Substitutions in a minibinder against an Actinomycetota DNA-binding protein

The target was a DNA-binding protein from Actinomycetota, or possibly one domain of it: MAFRKAVQRLTTPVDELDREDLAAFCSARGFVPIPSIEPRTRVSTGGEVRSVRIVPRAGAPALEVTFSDGNASATAVFLGRRKIAGMAAGRKLAVTGMVALDGKQLMLYNPEYTFIG

The starting minibinder was: MELDVYFYLKNDSGEYILLLIVVFDVPEDITEEEIEAYIAEAFEAFYEQFPEAKGNPEKIKIRVELR

Predicted structure:
């Protein structure tokens, strides 16, 4: 088990090509583009999961899932959950719910979701 | 203060892919023994979410941060 704090980072050139493909995928499905989302609106959007976090919120676990549509990212927060089977980086996701702004991050709390593919 | 435990899994290409970040609220005077206990708890959460990693612990790398 590695105890060092050094980290191996992902490269960026492949991300640029994947970004264009991801943007086309999301556009073809009719997802609201994340850059155009206004806080305090209900949207149907989606993208590819980039990270999954388990975070304490008010004394209970929350699963925070950050996804990208190729243009920007947003975070789905599932309160009271430590696990959603199949939720992992690389998974395509459709998300529907009310959007809030937390600092500079767009957040959807307990949204409806569907895995794509 | 937050204790963040990052979990990476080595893919077939030899690249480490970040799969999960487990975050704890911890006291500022946390001891090394207590940090080790939180890391063990984080491993339980990681294996619960990604049970396929259980058979290949050598492919797991972690990063630990206090924030």
């Amino acid at each position: 088990m590695a105890f060092r704090k050094a980290v191996q980072r992902l490269t960026t050139p492949v991300d640029e090509l994947d970004r264009e493909d991801l943007a086309a995928f999301c556009s073809a499905r009719g997802f609201v583009p994340i850059p155009s989302i206004e806080p305090r609106t209900r949207v149907s959007t989606g993208g590819e999961v980039r990270s999954v976090r388990i975070v304490p919120r008010a004394g209970a676990p929350a699963l925070e899932v950050t996804f990208s549509d190729g243009n920007a990212s947003a975070t789905a927060v599932f309160l009271g959950r430590r696990k959603i089977a199949g939720m992992a980086a690389g998974r395509k996701l459709a998300v529907t719910g009310m959007v809030a702004l937390d600092g500079k991050q767009l957040m959807l709390y307990n949204p409806e979701y569907t895995f794509i593919g | 203060m937050e204790l963040d435990v990052y979990f990476y899994l080595k893919n077939d290409s030899g690249e480490y892919i970040l799969l999960l970040i487990v975050v704890f609220d911890v006291p500022e005077d946390i001891t090394e023994e207590e940090i080790e206990a939180y890391i063990a708890e984080a491993f339980e959460a990681f294996y619960e979410q990604f049970p396929e990693a259980k058979g290949n612990p050598e492919k797991i790398k972690i990063r630990v941060e206090l924030r």

All structures and binding outcomes described here were computed, and none was measured in an experiment.

The first design carried I21→R, which was predicted to be highly detrimental to binding. Binder I21, on strand 2, had made backbone hydrogen bonds with target V52 and I54 while its side chain lay against target R53. The variant could not be placed reliably on the target, possibly because the new arginine brought a positive charge beside that of R53.

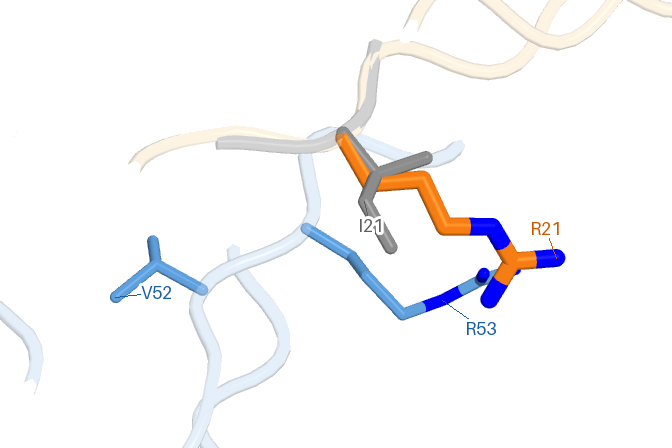
I21→R overlaid on the earlier pose near target V52 and R53, with the old side chain gray, the new one orange and target residues blue. Here and below, any dashes link polar atoms that lie close in one sampled model; the discussion ignores those that don't recur across predictions.

The A45→V + R63→L variant's predicted affinity sank far below the running best, still the starting design. Binder A45, on helix 1, had grazed target I54 and R82, whereas binder R63, on strand 3, had no lasting contact. No dependable binding arrangement emerged, and either substitution could have been responsible.

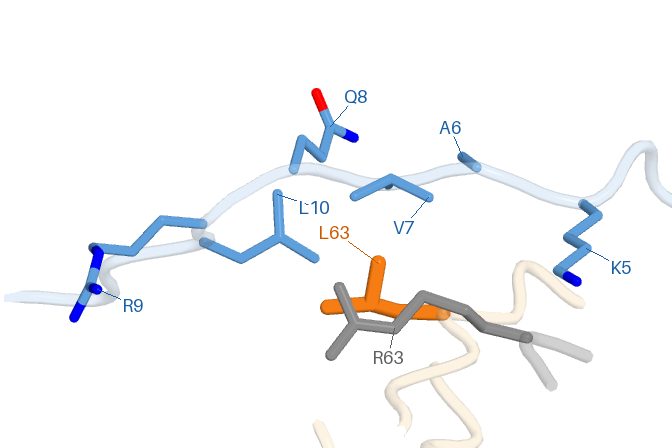
R63→L, with target residues K5 through L10.

With Q49→L in place, the modelled binder appeared to underperform the running best by a wide margin. Binder Q49, on helix 1, had rested against target K83 and hydrogen-bonded to the backbone of target I84 and M87. Leucine has no side-chain amide to make such bonds, which may explain why the variant found no convincing position on the target.

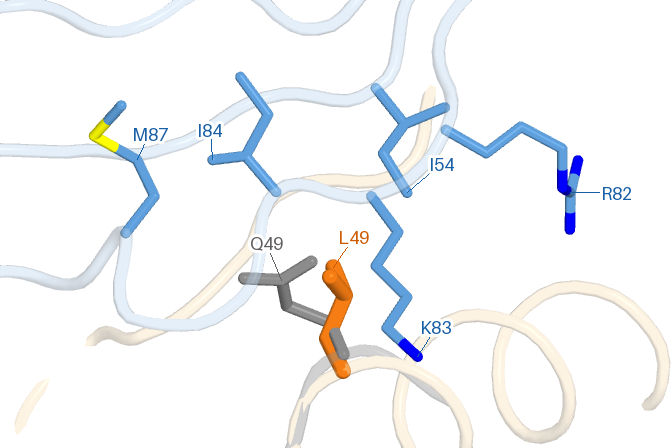
Q49→L overlaid on the earlier pose, with target I54, R82, K83, I84 and M87.

Introduced into the running best, I21→T produced a gain in predicted binding. Binder T21 kept the backbone hydrogen bonds to target V52 and I54 and the contact with target R53, and its neighbour V22 now settled against target I54. Threonine is β-branched like isoleucine and suits a strand, but its smaller, polar, uncharged side chain may sit more comfortably beside an arginine. This design became the running best.

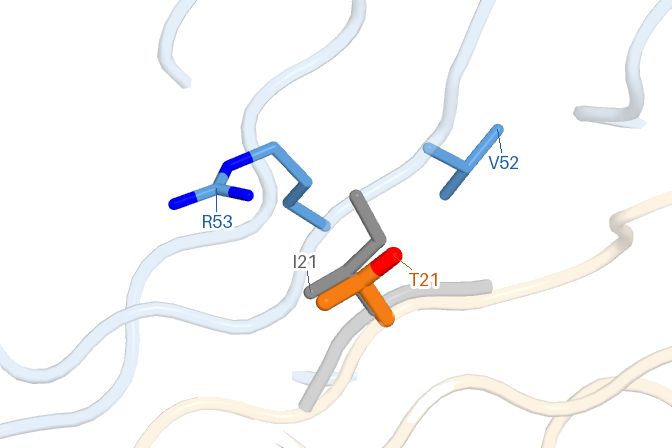
I21→T, with target V52 and R53.

When L19→R was introduced into the running best, computed binding was greatly weakened. Binder L19, on strand 2, had only brushed target V52, and the arginine brushed target V52 and A89. Such faint contacts did not explain the loss.

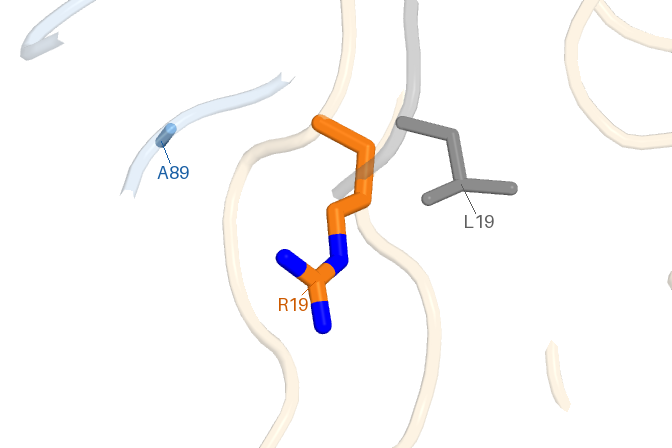
L19→R, with target A89.

As far as predicted binding went, L19→R + Y38→H was strongly detrimental. Binder R19 again skimmed target V52 and A89, and position 38 on helix 1 had no stable target contact with either side chain. Binder E48 gained a backbone hydrogen bond to target K83, while binder Q49 lost its bond to target I84. L19→R had fared poorly alone, so the histidine was not necessarily to blame.

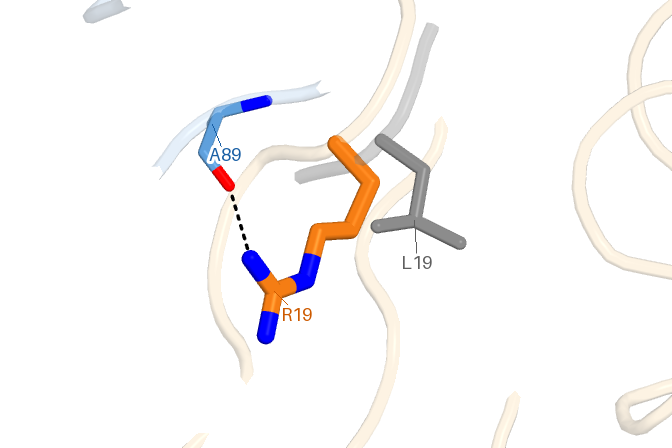
L19→R in the paired design, with target A89.

The V22→A + A45→V variant's modelled affinity fell far below the running best. Binder V22 had leaned on target I54, and binder A45 had lightly touched target I54 and R82. No trustworthy complex was obtained for the variant. Shrinking one side chain and enlarging the other may have spoiled the fit around I54, though their effects could not be separated.

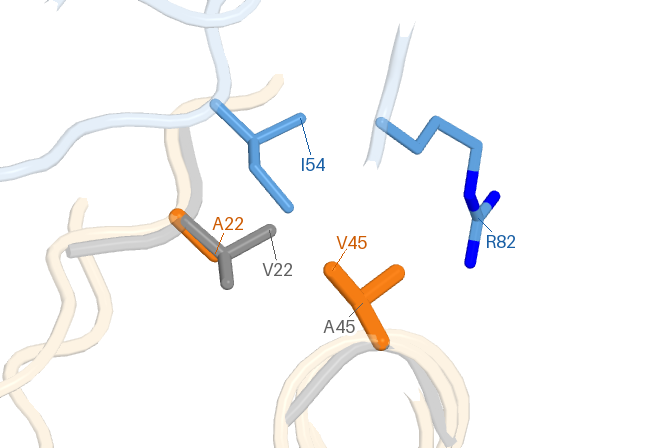
V22→A + A45→V overlaid on the earlier pose, with target I54 and R82.

With L19→I + A45→R in place, the binder was predicted to fall well short of the running best. Binder I19 stayed in marginal contact with target V52, but binder R45 pressed against target I54 and P61, and the binder shifted. A long side chain replacing alanine may have pushed the helix out of place, although the isoleucine could also have contributed.

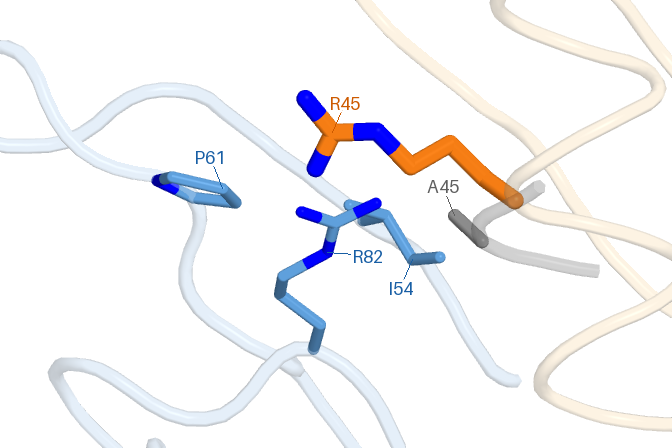
A45→R, with target I54, P61 and R82.

Introduced into the running best, Y6→N produced a loss in computed binding. Neither residue at this strand 1 position held a contact with the target, yet the binder moved. Its L9 and N11 came against target T11, with N11 also hydrogen-bonding to that residue's backbone. Asparagine favors strands less than tyrosine does, so the effect may have passed through the binder's own sheet.

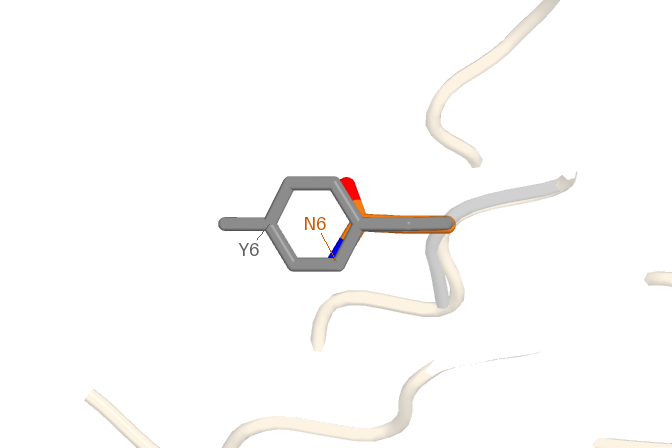
Y6→N, with the old binder overlaid on the new pose and no target residue close enough to draw.

When V5→I was introduced, predicted binding was left essentially unchanged. This strand 1 position stayed out of the interface. The contact between binder V22 and target I54 disappeared without evident cost, suggesting that it was not essential. The running best still carried only I21→T.

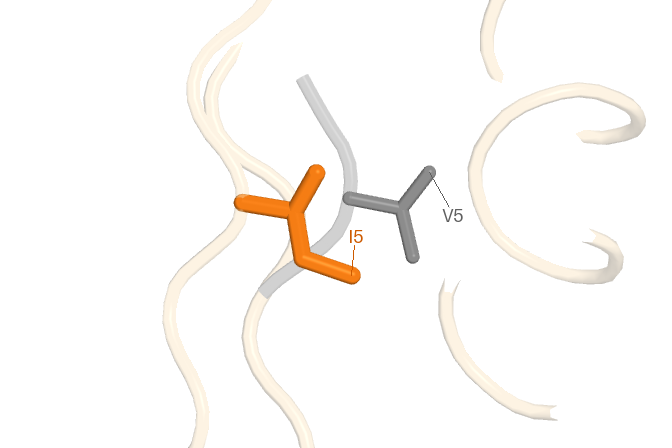
V5→I, with no target residue close enough to draw.

For binding to the target, L18→F was computed to be severely detrimental. Binder L18, on strand 2, had just reached target A89, whereas the phenylalanine grazed target S51. The binder changed position and its V22 came away from target I54, perhaps because the rigid aromatic ring did not fit at the rim of the original interface.

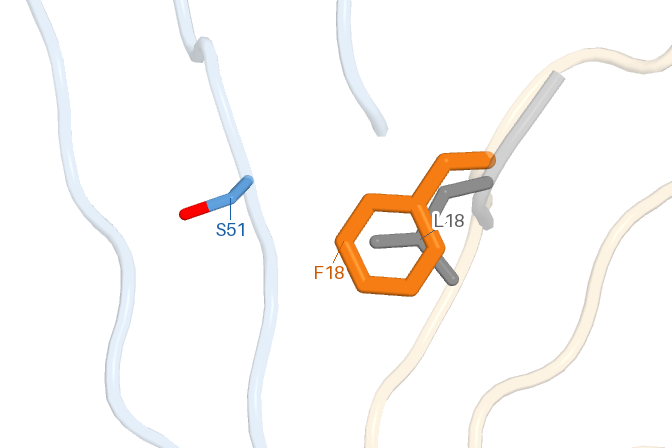
L18→F near target S51, with the old binder overlaid on the new pose.

The A37→E variant's predicted affinity stayed about level with the running best. Neither alanine nor glutamate at this helix 1 position engaged the target, which probably explains why the added charge was tolerated. The substitution was not kept.

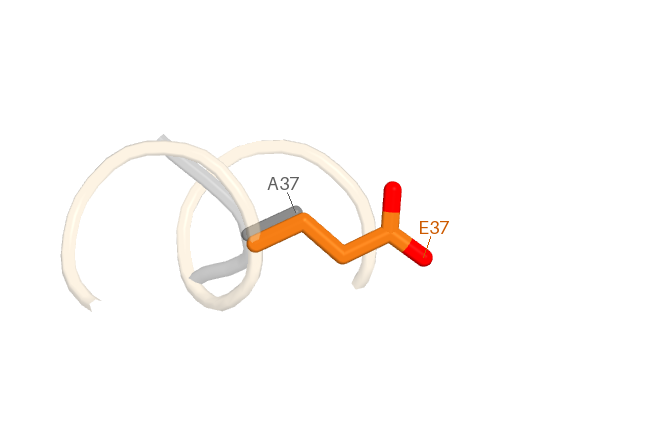
A37→E, with no target residue close enough to draw.

With L9→E + L19→R in place, the modelled binder appeared to outbind the running best. Binder position 9, on strand 1, had no persistent target contact before or after, and binder R19 added only a light touch on target A88 to that on target V52. These contacts offered little explanation.

The informative comparison was with L19→R alone, which had caused a large predicted loss in the same background. Glutamate on the neighbouring strand may have balanced the arginine's charge and steadied the binder's sheet, but L9→E was never tried by itself. Both substitutions joined I21→T in the new running best.

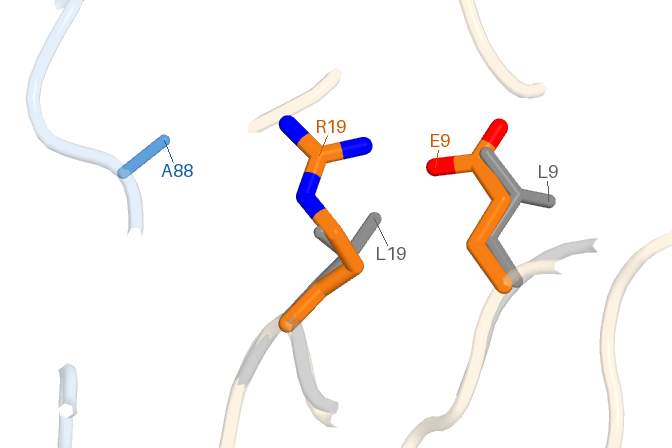
L9→E + L19→R, with target A88.

Introduced into this running best, E2→K + A40→P produced no net change in predicted binding. Binder K2, on strand 1, just reached target P56, while position 40 on helix 1 remained outside the interface. The binder shifted, and its R67 approached the like-charged target R53. Proline usually strains a helix, but no overall penalty showed here. The pair was not carried forward.

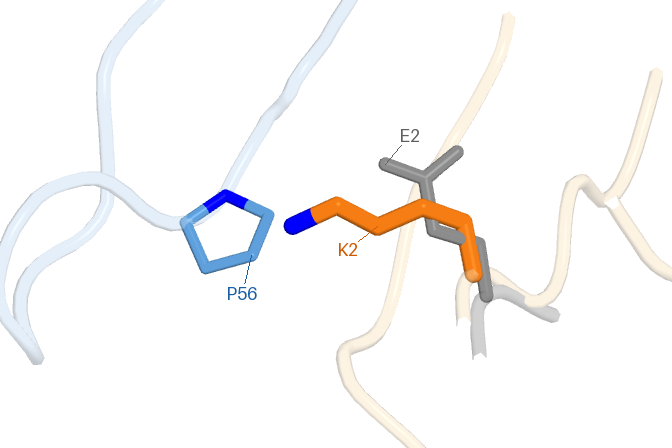
E2→K, with target P56.

When V5→I was introduced into the updated running best, computed binding was again much the same. Binder position 5 still made no regular contact with the target, and valine was retained.

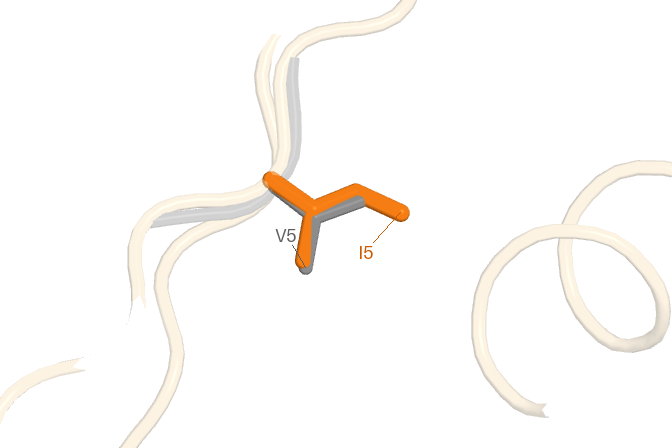
V5→I, with the old binder overlaid on the new pose and no target residue close enough to draw.

As far as predicted binding went, L18→I + A45→E was highly detrimental. Binder I18 grazed target R50 as well as A89, and binder E45 lay against target I54 and formed a salt bridge with target R82. However, the binder moved, and its E48 lost the salt bridge it had been making with that same arginine. Binder Q49 traded its hydrogen bonds to the backbone of target I84 and M87 for the backbone of target R82, and binder R67 drew near target R53. The new charge pair may have come at the expense of better interactions, although neither substitution was tested alone.

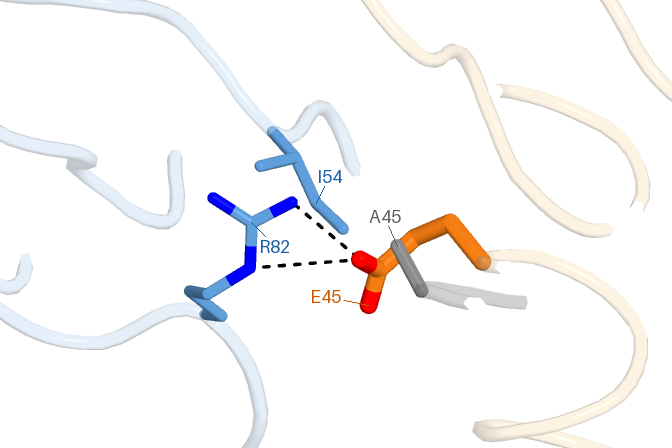
A45→E, with target I54 and R82.

The V5→I + F43→Y variant's expected affinity stayed roughly level with the running best. Binder positions 5, on strand 1, and 43, on helix 1, had no sustained target contact before or after these conservative substitutions. Neither was kept.

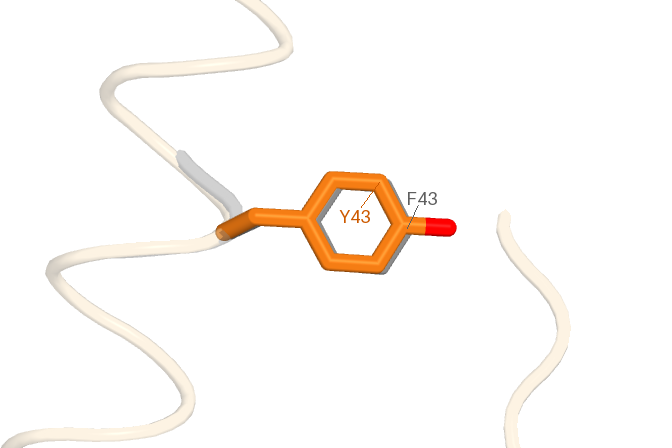
F43→Y, with no target residue close enough to draw.

With V23→M + E41→D in place, the binder was predicted to match the running best. Binder M23, on strand 2, preserved the backbone hydrogen bond with target I54 and the contact with target V55, but lost target P56. On helix 1, binder D41 formed a salt bridge with target R82, which E41 had only skimmed. The changes may have cancelled or each mattered little, and the running best stayed as it was.

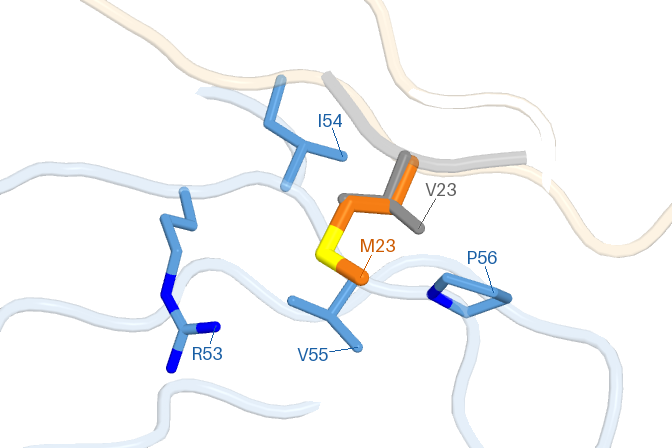
V23→M, with target R53, I54, V55 and P56.

The best design overall carried L9→E + L19→R + I21→T and was predicted to bind far better than the start, with a confidently modelled interface: MELDVYFYEKNDSGEYILRLTVVFDVPEDITEEEIEAYIAEAFEAFYEQFPEAKGNPEKIKIRVELR

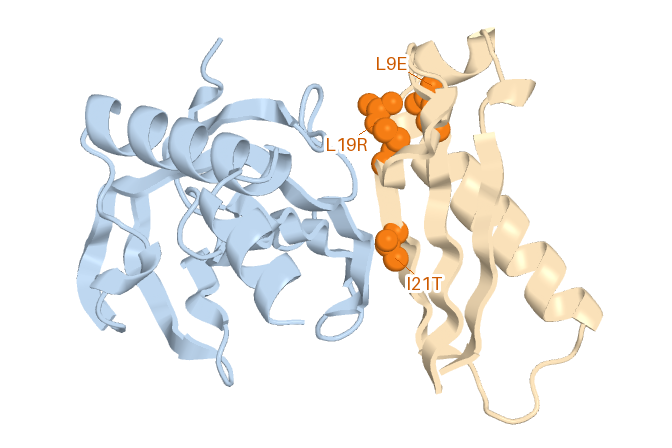
The final complex, with the target pale blue, the binder pale orange and the side chains that differ from the start as orange spheres.

Taken together, the predictions favored a binder that paired its strand 2 with the target strand from V52 to P56, through backbone hydrogen bonds from binder positions 21 and 23. Hydrophobic binder L20, V22 and V23 covered target V52, I54, V55 and P56, with binder D25 also resting on P56. At binder position 21, beside target R53, small polar threonine was preferred to isoleucine, and arginine was strongly disfavored. Against the target loop, the favored arrangement had acidic binder E48 paired with target R82, the amide of binder Q49 bonded to the backbone of target I84 and M87, and aromatic binder F50 against target A88.

Within the binder, the predictions argued against leucine at 49, phenylalanine at 18 and asparagine at 6, and supported arginine at 19 only alongside glutamate at 9. Alanine looked safest at 45, since every design with a larger residue there fared much worse, though each also carried another substitution. Extra salt bridges to target R82 came with no predicted gain, so preserving the strand pairing and the hydrogen bonds to the loop appeared to matter more than adding contacts.